# Fitting a minibinder to the loops of an RNF180-like ligase

How can a small helical protein grip a surface made mostly of loops? This site on the E3 ubiquitin-protein ligase RNF180-like, from Proctotrupomorpha, mixes nonpolar side chains with charges and exposed backbone. A binder has to cover the greasy parts while compensating any polar groups it takes away from water.

Target sequence: MPAKITEIKCKRCRNLLFTEEVSPSLTAHGQVIGAGARNTKCNSDVQEDCLYLAEDNMPDWIHEVVDRENWIRGKLYCPLCHARIGSFDFVSPKKCNCGEYVPPPIRITYSKVDTPHR

Starting binder, 73 residues: NIFSPREQGLLDLLQEAFIEAGAKMSHKEQAEEIVREAAQDPEFIEYLEQGDKSKIIRFFRLRMWAWWNANNQ

In silico complex, binder last:
Amino acid sequence: MPAKITEIKCKRCRNLLFTEEVSPSLTAHGQVIGAGARNTKCNSDVQEDCLYLAEDNMPDWIHEVVDRENWIRGKLYCPLCHARIGSFDFVSPKKCNCGEYVPPPIRITYSKVDTPHR
Amino acid sequence: NIFSPREQGLLDLLQEAFIEAGAKMSHKEQAEEIVREAAQDPEFIEYLEQGDKSKIIRFFRLRMWAWWNANNQ
């Protein structure tokens, strides 16, 4: 039985940012959050306090920002209220705190979004 | 090859970004080599002419990450 979080909303204004059916939320190791993928080698989810998105299915409004920034790096803001939501960086490889993985390029800060997923 | 001003501007911007990233990791010379080799690769040149930013950036990322993984294992 899937207990999947389907909507991620801006914490400030509750604007819908994306749905996980279209844009799966990933761990720093690129695994779908909540899919039973337990990794005993790394606790990056606890340390990073971020979820990640892959470039392959990023929300359209993020794709527009990424295009505007020439796919290099930038900050992400809620399209409605402009609260800082996260960031992206396609160029600078940064490893997970465990040293074994390069996280997906798009970061969404948990404290900036409204999710029943804690 | 003679690129449009927009194509040349995008190429310059991306090359500078990847060389800067390599320099921050104390491997500027390797980043410069990757950029130089990409600029001569027919596959990359096609992506640049198409203006396909995602393929251009992915081409650079794959080579930087392969190098990174090989040198940080």

Every structure and outcome here is a computed prediction, and none comes from an experiment. Mutations always refer to the binder, and each candidate is compared with the working design, the best one so far.

## 1. Ala21→Leu

Problem: Does helix 1 benefit from the larger side chain of Ala21→Leu?

Solution: The modelled interaction gets much weaker. Ala21 rests against the target's Ser92, whereas the leucine variant cannot be placed reliably. Leucine may fit poorly into this space.

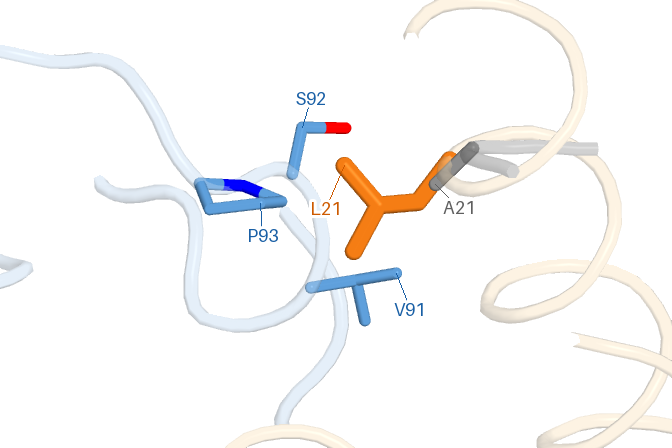
Ala21→Leu laid onto the earlier pose, with the old side chain gray, the new one orange and target Val91, Ser92 and Pro93 blue. Each close-up shows one of several predicted models, with close polar atoms joined by dashes; the description keeps to bonds found in a majority of the models.

## 2. Leu10→Tyr, Leu13→Phe, Phe18→Trp, Lys53→Ala

Problem: What happens when Leu10→Tyr, Leu13→Phe and Phe18→Trp accompany Lys53→Ala?

Solution: The calculation strongly disfavors this candidate, and its position becomes uncertain. Lys53 hydrogen-bonds to the target's Asn70 and lies against its Trp71. Alanine cannot make that bond, though the added bulk on helix 1 could also be responsible.

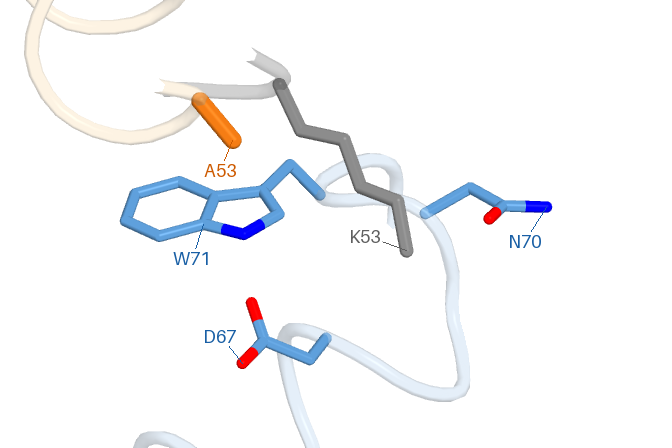
Lys53→Ala beside target Asp67, Asn70 and Trp71.

## 3. Lys53→Tyr, Asn72→Glu

Problem: How does Lys53→Tyr fare together with Asn72→Glu?

Solution: The pair is predicted to bind worse, with no dependable arrangement on the target. Binder Asn72 only grazes the target's Lys95, so disturbing the contacts of Lys53 seems the likelier cause, although neither mutation is tested alone.

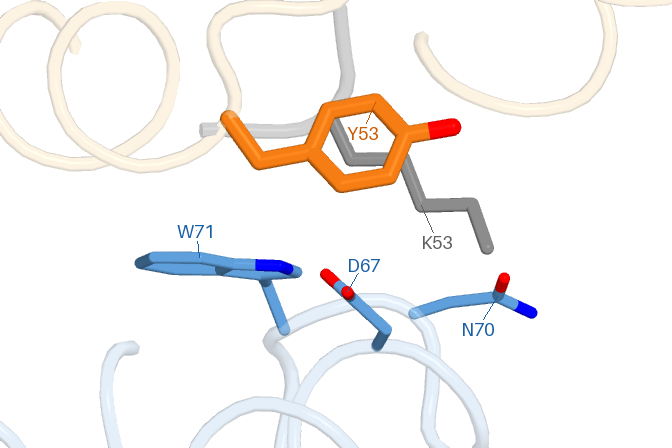
Lys53→Tyr near target Asp67, Asn70 and Trp71.

## 4. Ala17→Val, Phe18→Leu

Problem: Can Ala17→Val and Phe18→Leu usefully redistribute nonpolar bulk?

Solution: They are expected to reduce affinity sharply. Ala17 sits against the target's Ile72 and Val91, and Phe18 also meets that valine. The variant has no settled pose, perhaps because a β-branched side chain at position 17 suits neither the helix nor the gap.

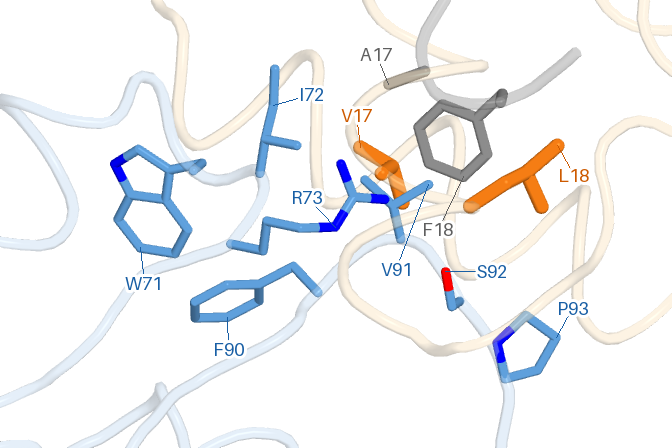
Ala17→Val and Phe18→Leu laid onto the earlier pose, near target Ile72 and Val91.

## 5. Met25→Gln, Ser54→Gly

Problem: What follows from Met25→Gln with Ser54→Gly?

Solution: Predicted binding is much worse. Met25 brushes the target's Pro93 and Ser54 touches its Trp71, while the variant has no reliable placement. These modest contacts do not explain so large a loss.

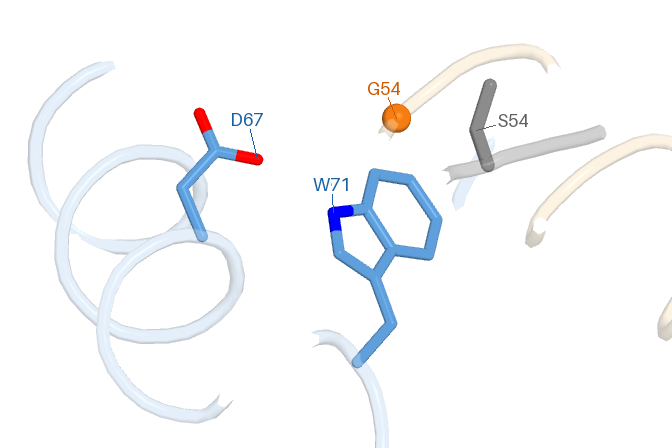
Ser54→Gly beside target Asp67 and Trp71.

## 6. Leu14→Arg, Ala17→Glu, Arg61→Ala, Asn72→Ala

Problem: How does the site respond to the rearranged charges of Leu14→Arg, Ala17→Glu and Arg61→Ala, plus Asn72→Ala?

Solution: The set is predicted to be highly deleterious, and no trustworthy complex emerges. Charges replace nonpolar side chains that cover the target's Ile72. Also gone is Arg61, which hydrogen-bonds to the backbone of target Phe90. Either change could be costly.

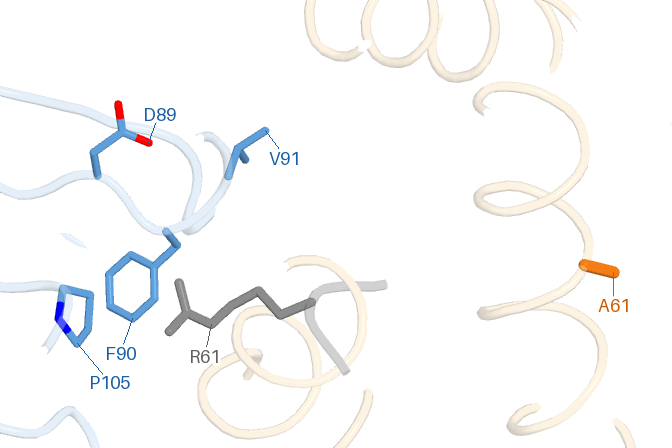
Arg61→Ala laid onto the earlier pose, near target Asp89, Phe90 and Pro105.

## 7. Leu13→Tyr

Problem: What does a ring bearing a hydroxyl do in Leu13→Tyr?

Solution: The modelled interaction gets weaker. Leu13 lies against the target's Asn70 and Ile72, but with tyrosine the binder's position is unclear. The ring or its hydroxyl may be hard to accommodate.

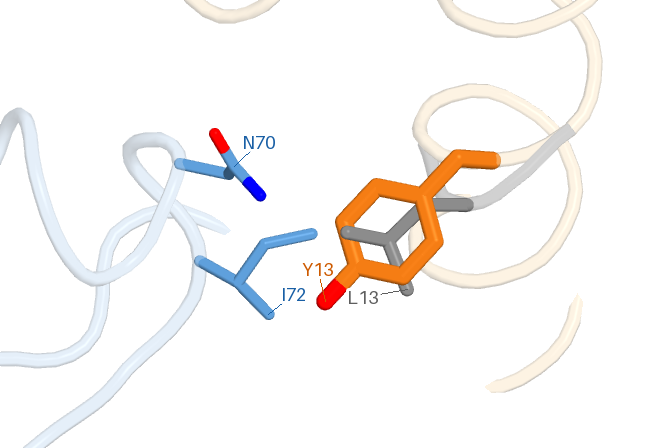
Leu13→Tyr beside target Asn70 and Ile72.

## 8. Ser26→Gly, Trp68→Leu

Problem: What comes of shrinking side chains through Ser26→Gly and Trp68→Leu?

Solution: The calculation strongly favors this candidate, which becomes the working design. Trp68 leans on the target's Lys95, whereas Leu68 meets its Pro93 and Tyr101. Binder Trp65 and Asn69 also gain hydrogen bonds to that tyrosine's backbone. Leucine plausibly lets helix 4 settle against this loop, although Gly26, with no steady contact, may help indirectly.

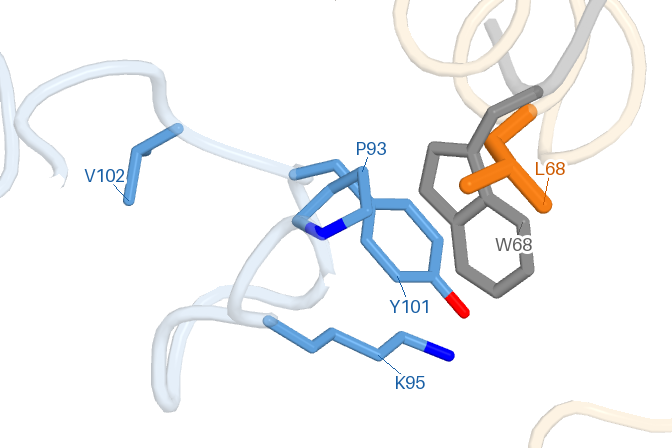
Trp68→Leu among target Pro93, Lys95 and Tyr101.

## 9. Lys53→Leu, Arg58→Asn, Arg61→Ile, Leu68→Tyr

Problem: What if helix 4 takes Lys53→Leu, Arg58→Asn, Arg61→Ile and Leu68→Tyr?

Solution: Expected affinity falls steeply, and the pose becomes uncertain. In the working design, Arg58 forms salt bridges with the target's Glu55 and Asp56, and Arg61 pairs with the same glutamate. Removing these along with the Lys53 hydrogen bond may sacrifice too much polar anchoring.

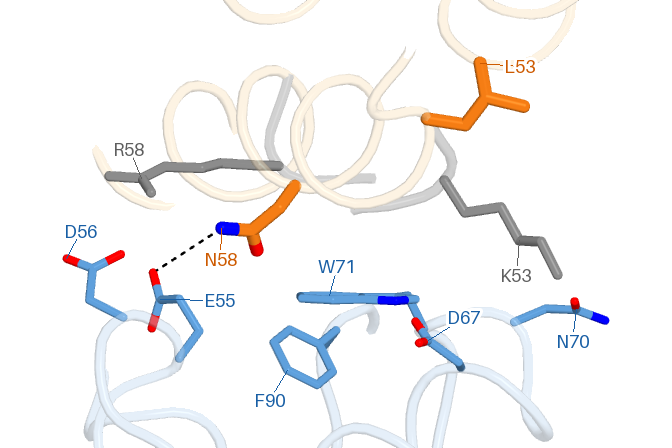
Lys53→Leu and Arg58→Asn near target Glu55, Asp56, Asn70 and Trp71.

## 10. Ala17→Arg, Ala21→Thr, Ile57→Met, Arg58→Asn

Problem: Where do Ala17→Arg, Ala21→Thr, Ile57→Met and Arg58→Asn lead?

Solution: This candidate is predicted to bind far worse, and in a different pose. Position 17 leaves the target's Ile72 for a salt bridge with its Asp56, and position 57 abandons the target's Trp71, Phe90 and Val91. The new contacts apparently fail to replace the original nonpolar fit.

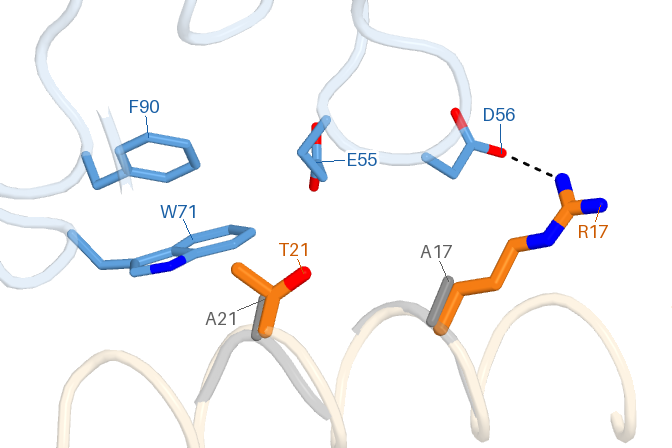
Ala21→Thr and Ala17→Arg near target Glu55, Asp56, Trp71 and Phe90, with the old binder laid onto the new pose.

## 11. Trp65→Ile

Problem: Is Trp65→Ile, from an aromatic to an aliphatic side chain, a good trade?

Solution: It is predicted to be beneficial and is carried forward. Trp65 touches the target's Tyr101 and hydrogen-bonds to its backbone. Ile65 gives up that bond but nestles among target Pro93, Tyr101 and Pro103, suggesting that nonpolar fit matters more here.

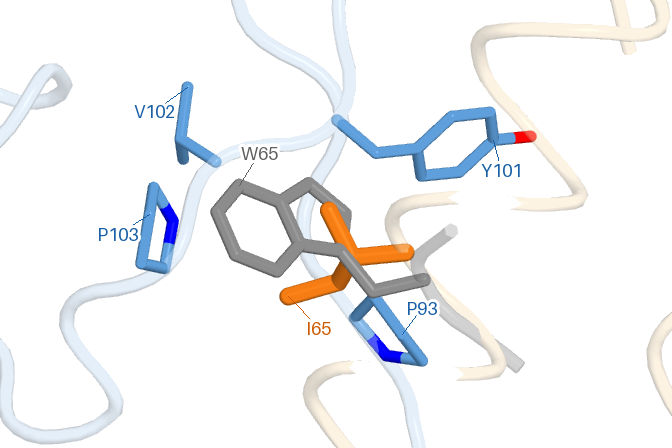
Trp65→Ile among target Pro93, Tyr101 and Pro103.

## 12. Leu13→Phe

Problem: How does Leu13→Phe behave on its own?

Solution: It is predicted to be neutral, so leucine stays. Leu13 now touches only the target's Asn70, and phenylalanine reaches its Ile72 as well, without evident benefit. Tyrosine's earlier penalty may therefore come from its hydroxyl, though the working design has changed since.

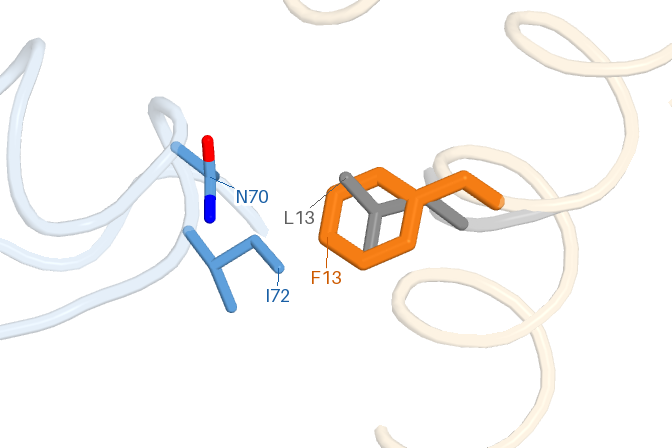
Leu13→Phe beside target Asn70 and Ile72.

## 13. Glu49→Arg, Ser54→Gly, Arg58→Met, Phe60→Leu

Problem: What is the net effect of Glu49→Arg, Ser54→Gly, Arg58→Met and Phe60→Leu?

Solution: The modelled interaction gets stronger, and all four join the working design. Position 58 exchanges a salt bridge with the target's Glu55 for packing against its Glu55 and Phe90, a role suited to flexible, nonpolar methionine. Gly54 only skims target Trp71, and positions 49 and 60 make no steady contact. No single mutation can take the credit, but Gly54, also present in candidate 5, is evidently tolerable here.

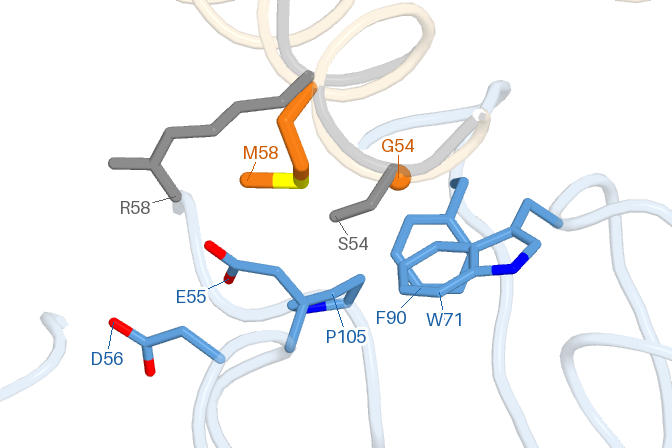
Arg58→Met and Ser54→Gly near target Glu55, Trp71 and Phe90.

## 14. Phe18→Ala

Problem: Does removing a ring through Phe18→Ala matter?

Solution: Computed binding is about the same, and Phe18 is retained. Either side chain makes only glancing contact with the target's Val91, so the ring seems to add little to this interface.

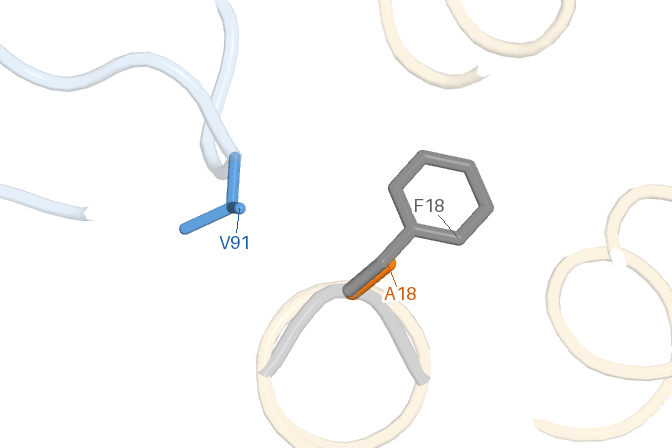
Phe18→Ala beside target Val91.

## 15. Phe18→Trp, Gly54→Ile, Met58→Tyr, Asn69→Val

Problem: How do Phe18→Trp, Gly54→Ile, Met58→Tyr and Asn69→Val fare together?

Solution: They are expected to reduce affinity. Trp18 and Ile54 press on the target's Val91 and Trp71, respectively, and Tyr58 hydrogen-bonds to its Glu55. However, Val69 loses asparagine's hydrogen bonds to target Glu100 and the Tyr101 backbone, while binder Ala21 and Ile57 lose contact with Val91. These losses may outweigh the gains.

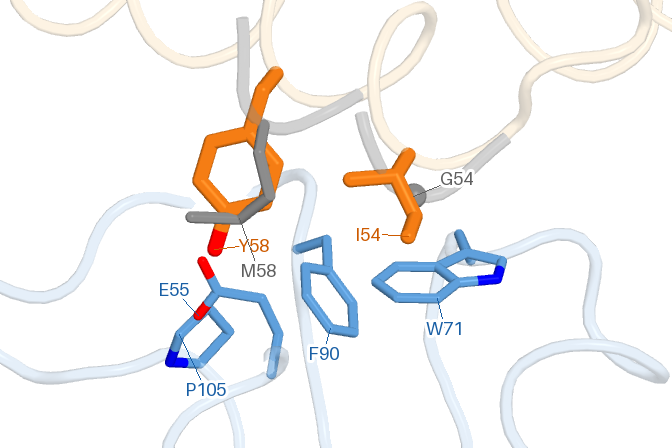
Met58→Tyr and Gly54→Ile near target Glu55, Trp71 and Phe90.

## 16. Ala21→Thr

Problem: What does a small polar side chain offer in Ala21→Thr?

Solution: The calculation shows no clear preference, so alanine remains. Threonine keeps the contact with the target's Val91, touches its Ser92 and hydrogen-bonds to its Arg73. The cost of stripping water from those polar groups may cancel the benefit.

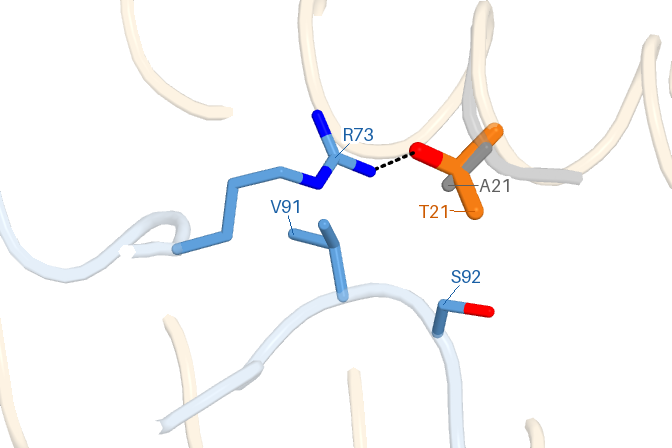
Ala21→Thr beside target Arg73, Val91 and Ser92.

## 17. Ala17→Met, Ala21→Gln, Met25→Phe, Ile57→Gln

Problem: What results from combining Ala17→Met, Ala21→Gln, Met25→Phe and Ile57→Gln?

Solution: The combination is predicted to be deleterious. Gln21 gains hydrogen bonds to the target's Arg73 and Ser92, and Gln57 to its Trp71 backbone. Yet position 57 loses target Val91, and position 25 leaves target Pro93 and Tyr101 for Ser92. An amide may be a poor substitute for isoleucine on a greasy patch, though that mutation is not isolated.

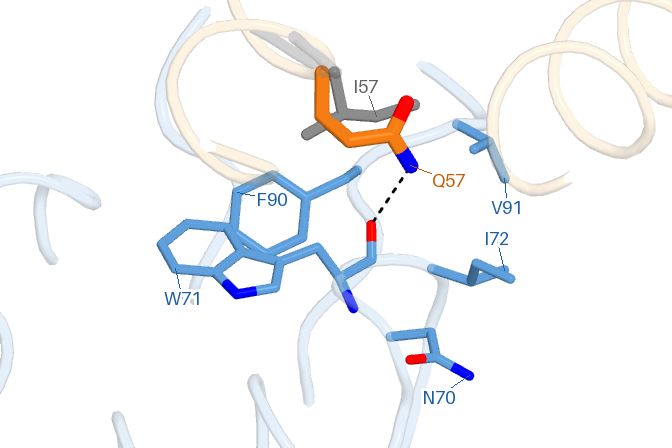
Ile57→Gln among target Trp71, Phe90 and Val91.

## 18. Ile65→Phe

Problem: What does Ile65→Phe achieve by returning a ring to this position?

Solution: Predicted affinity is essentially unchanged, and isoleucine stays. Phenylalanine keeps the target's Pro93 and Tyr101 and adds its Val102, but binder Arg61 loses hydrogen bonds to the target backbone at Asp89, Val102 and Pro104. The effects may offset each other.

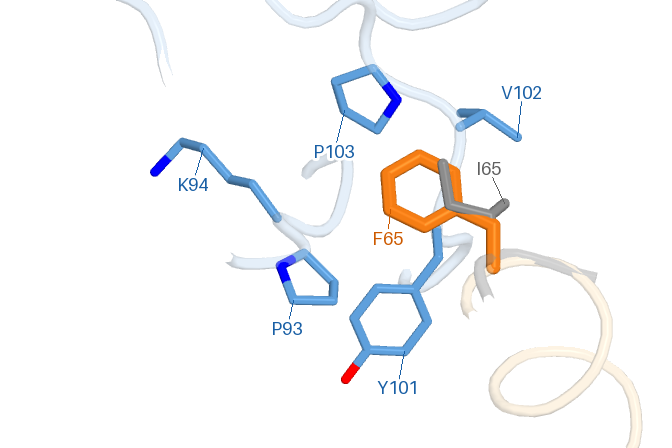
Ile65→Phe among target Pro93, Tyr101 and Val102.

## What this target wants from a binder

The best design overall is candidate 13, which is predicted to bind far better than the start. It carries Ser26→Gly, Glu49→Arg, Ser54→Gly, Arg58→Met, Phe60→Leu, Trp65→Ile and Trp68→Leu, and its interface is modelled with confidence.

Final sequence: NIFSPREQGLLDLLQEAFIEAGAKMGHKEQAEEIVREAAQDPEFIEYLRQGDKGKIIMFLRLRMIAWLNANNQ

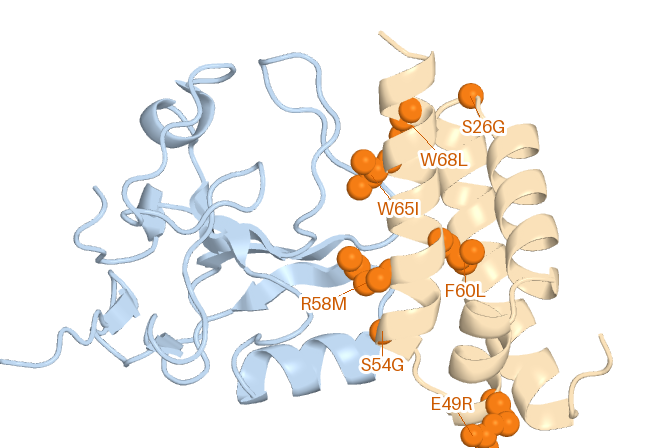
The final complex, with the target pale blue, the binder pale orange and side chains that differ from the start as orange spheres.

The predictions favor an interface carried mainly by helix 4, with medium-sized nonpolar side chains. Binder Ile57 covers the target's Trp71, Phe90 and Val91, while Met58 meets its Glu55 and Phe90. Binder Ile65 and Leu68 lie against target Tyr101. Phenylalanine also serves at 65, but designs without tryptophan at 65 and 68 are preferred.

Around this packing, the favored designs keep polar anchors. Lys53 hydrogen-bonds to target Asn70, Arg61 to the target backbone around Phe90 and Pro103, and Asn69 to target Glu100 and the Tyr101 backbone. Every candidate that replaces one of these is disfavored, though always alongside other mutations.

On helix 1, the predictions support alanine at 17, alanine or threonine at 21, and leucine or phenylalanine at 13, while position 18 can do without its ring. They argue against leucine at 21, tyrosine at 13 and, less certainly, charges facing target Ile72. They also discourage adding bulk or hydrogen bonds at the expense of the existing nonpolar fit.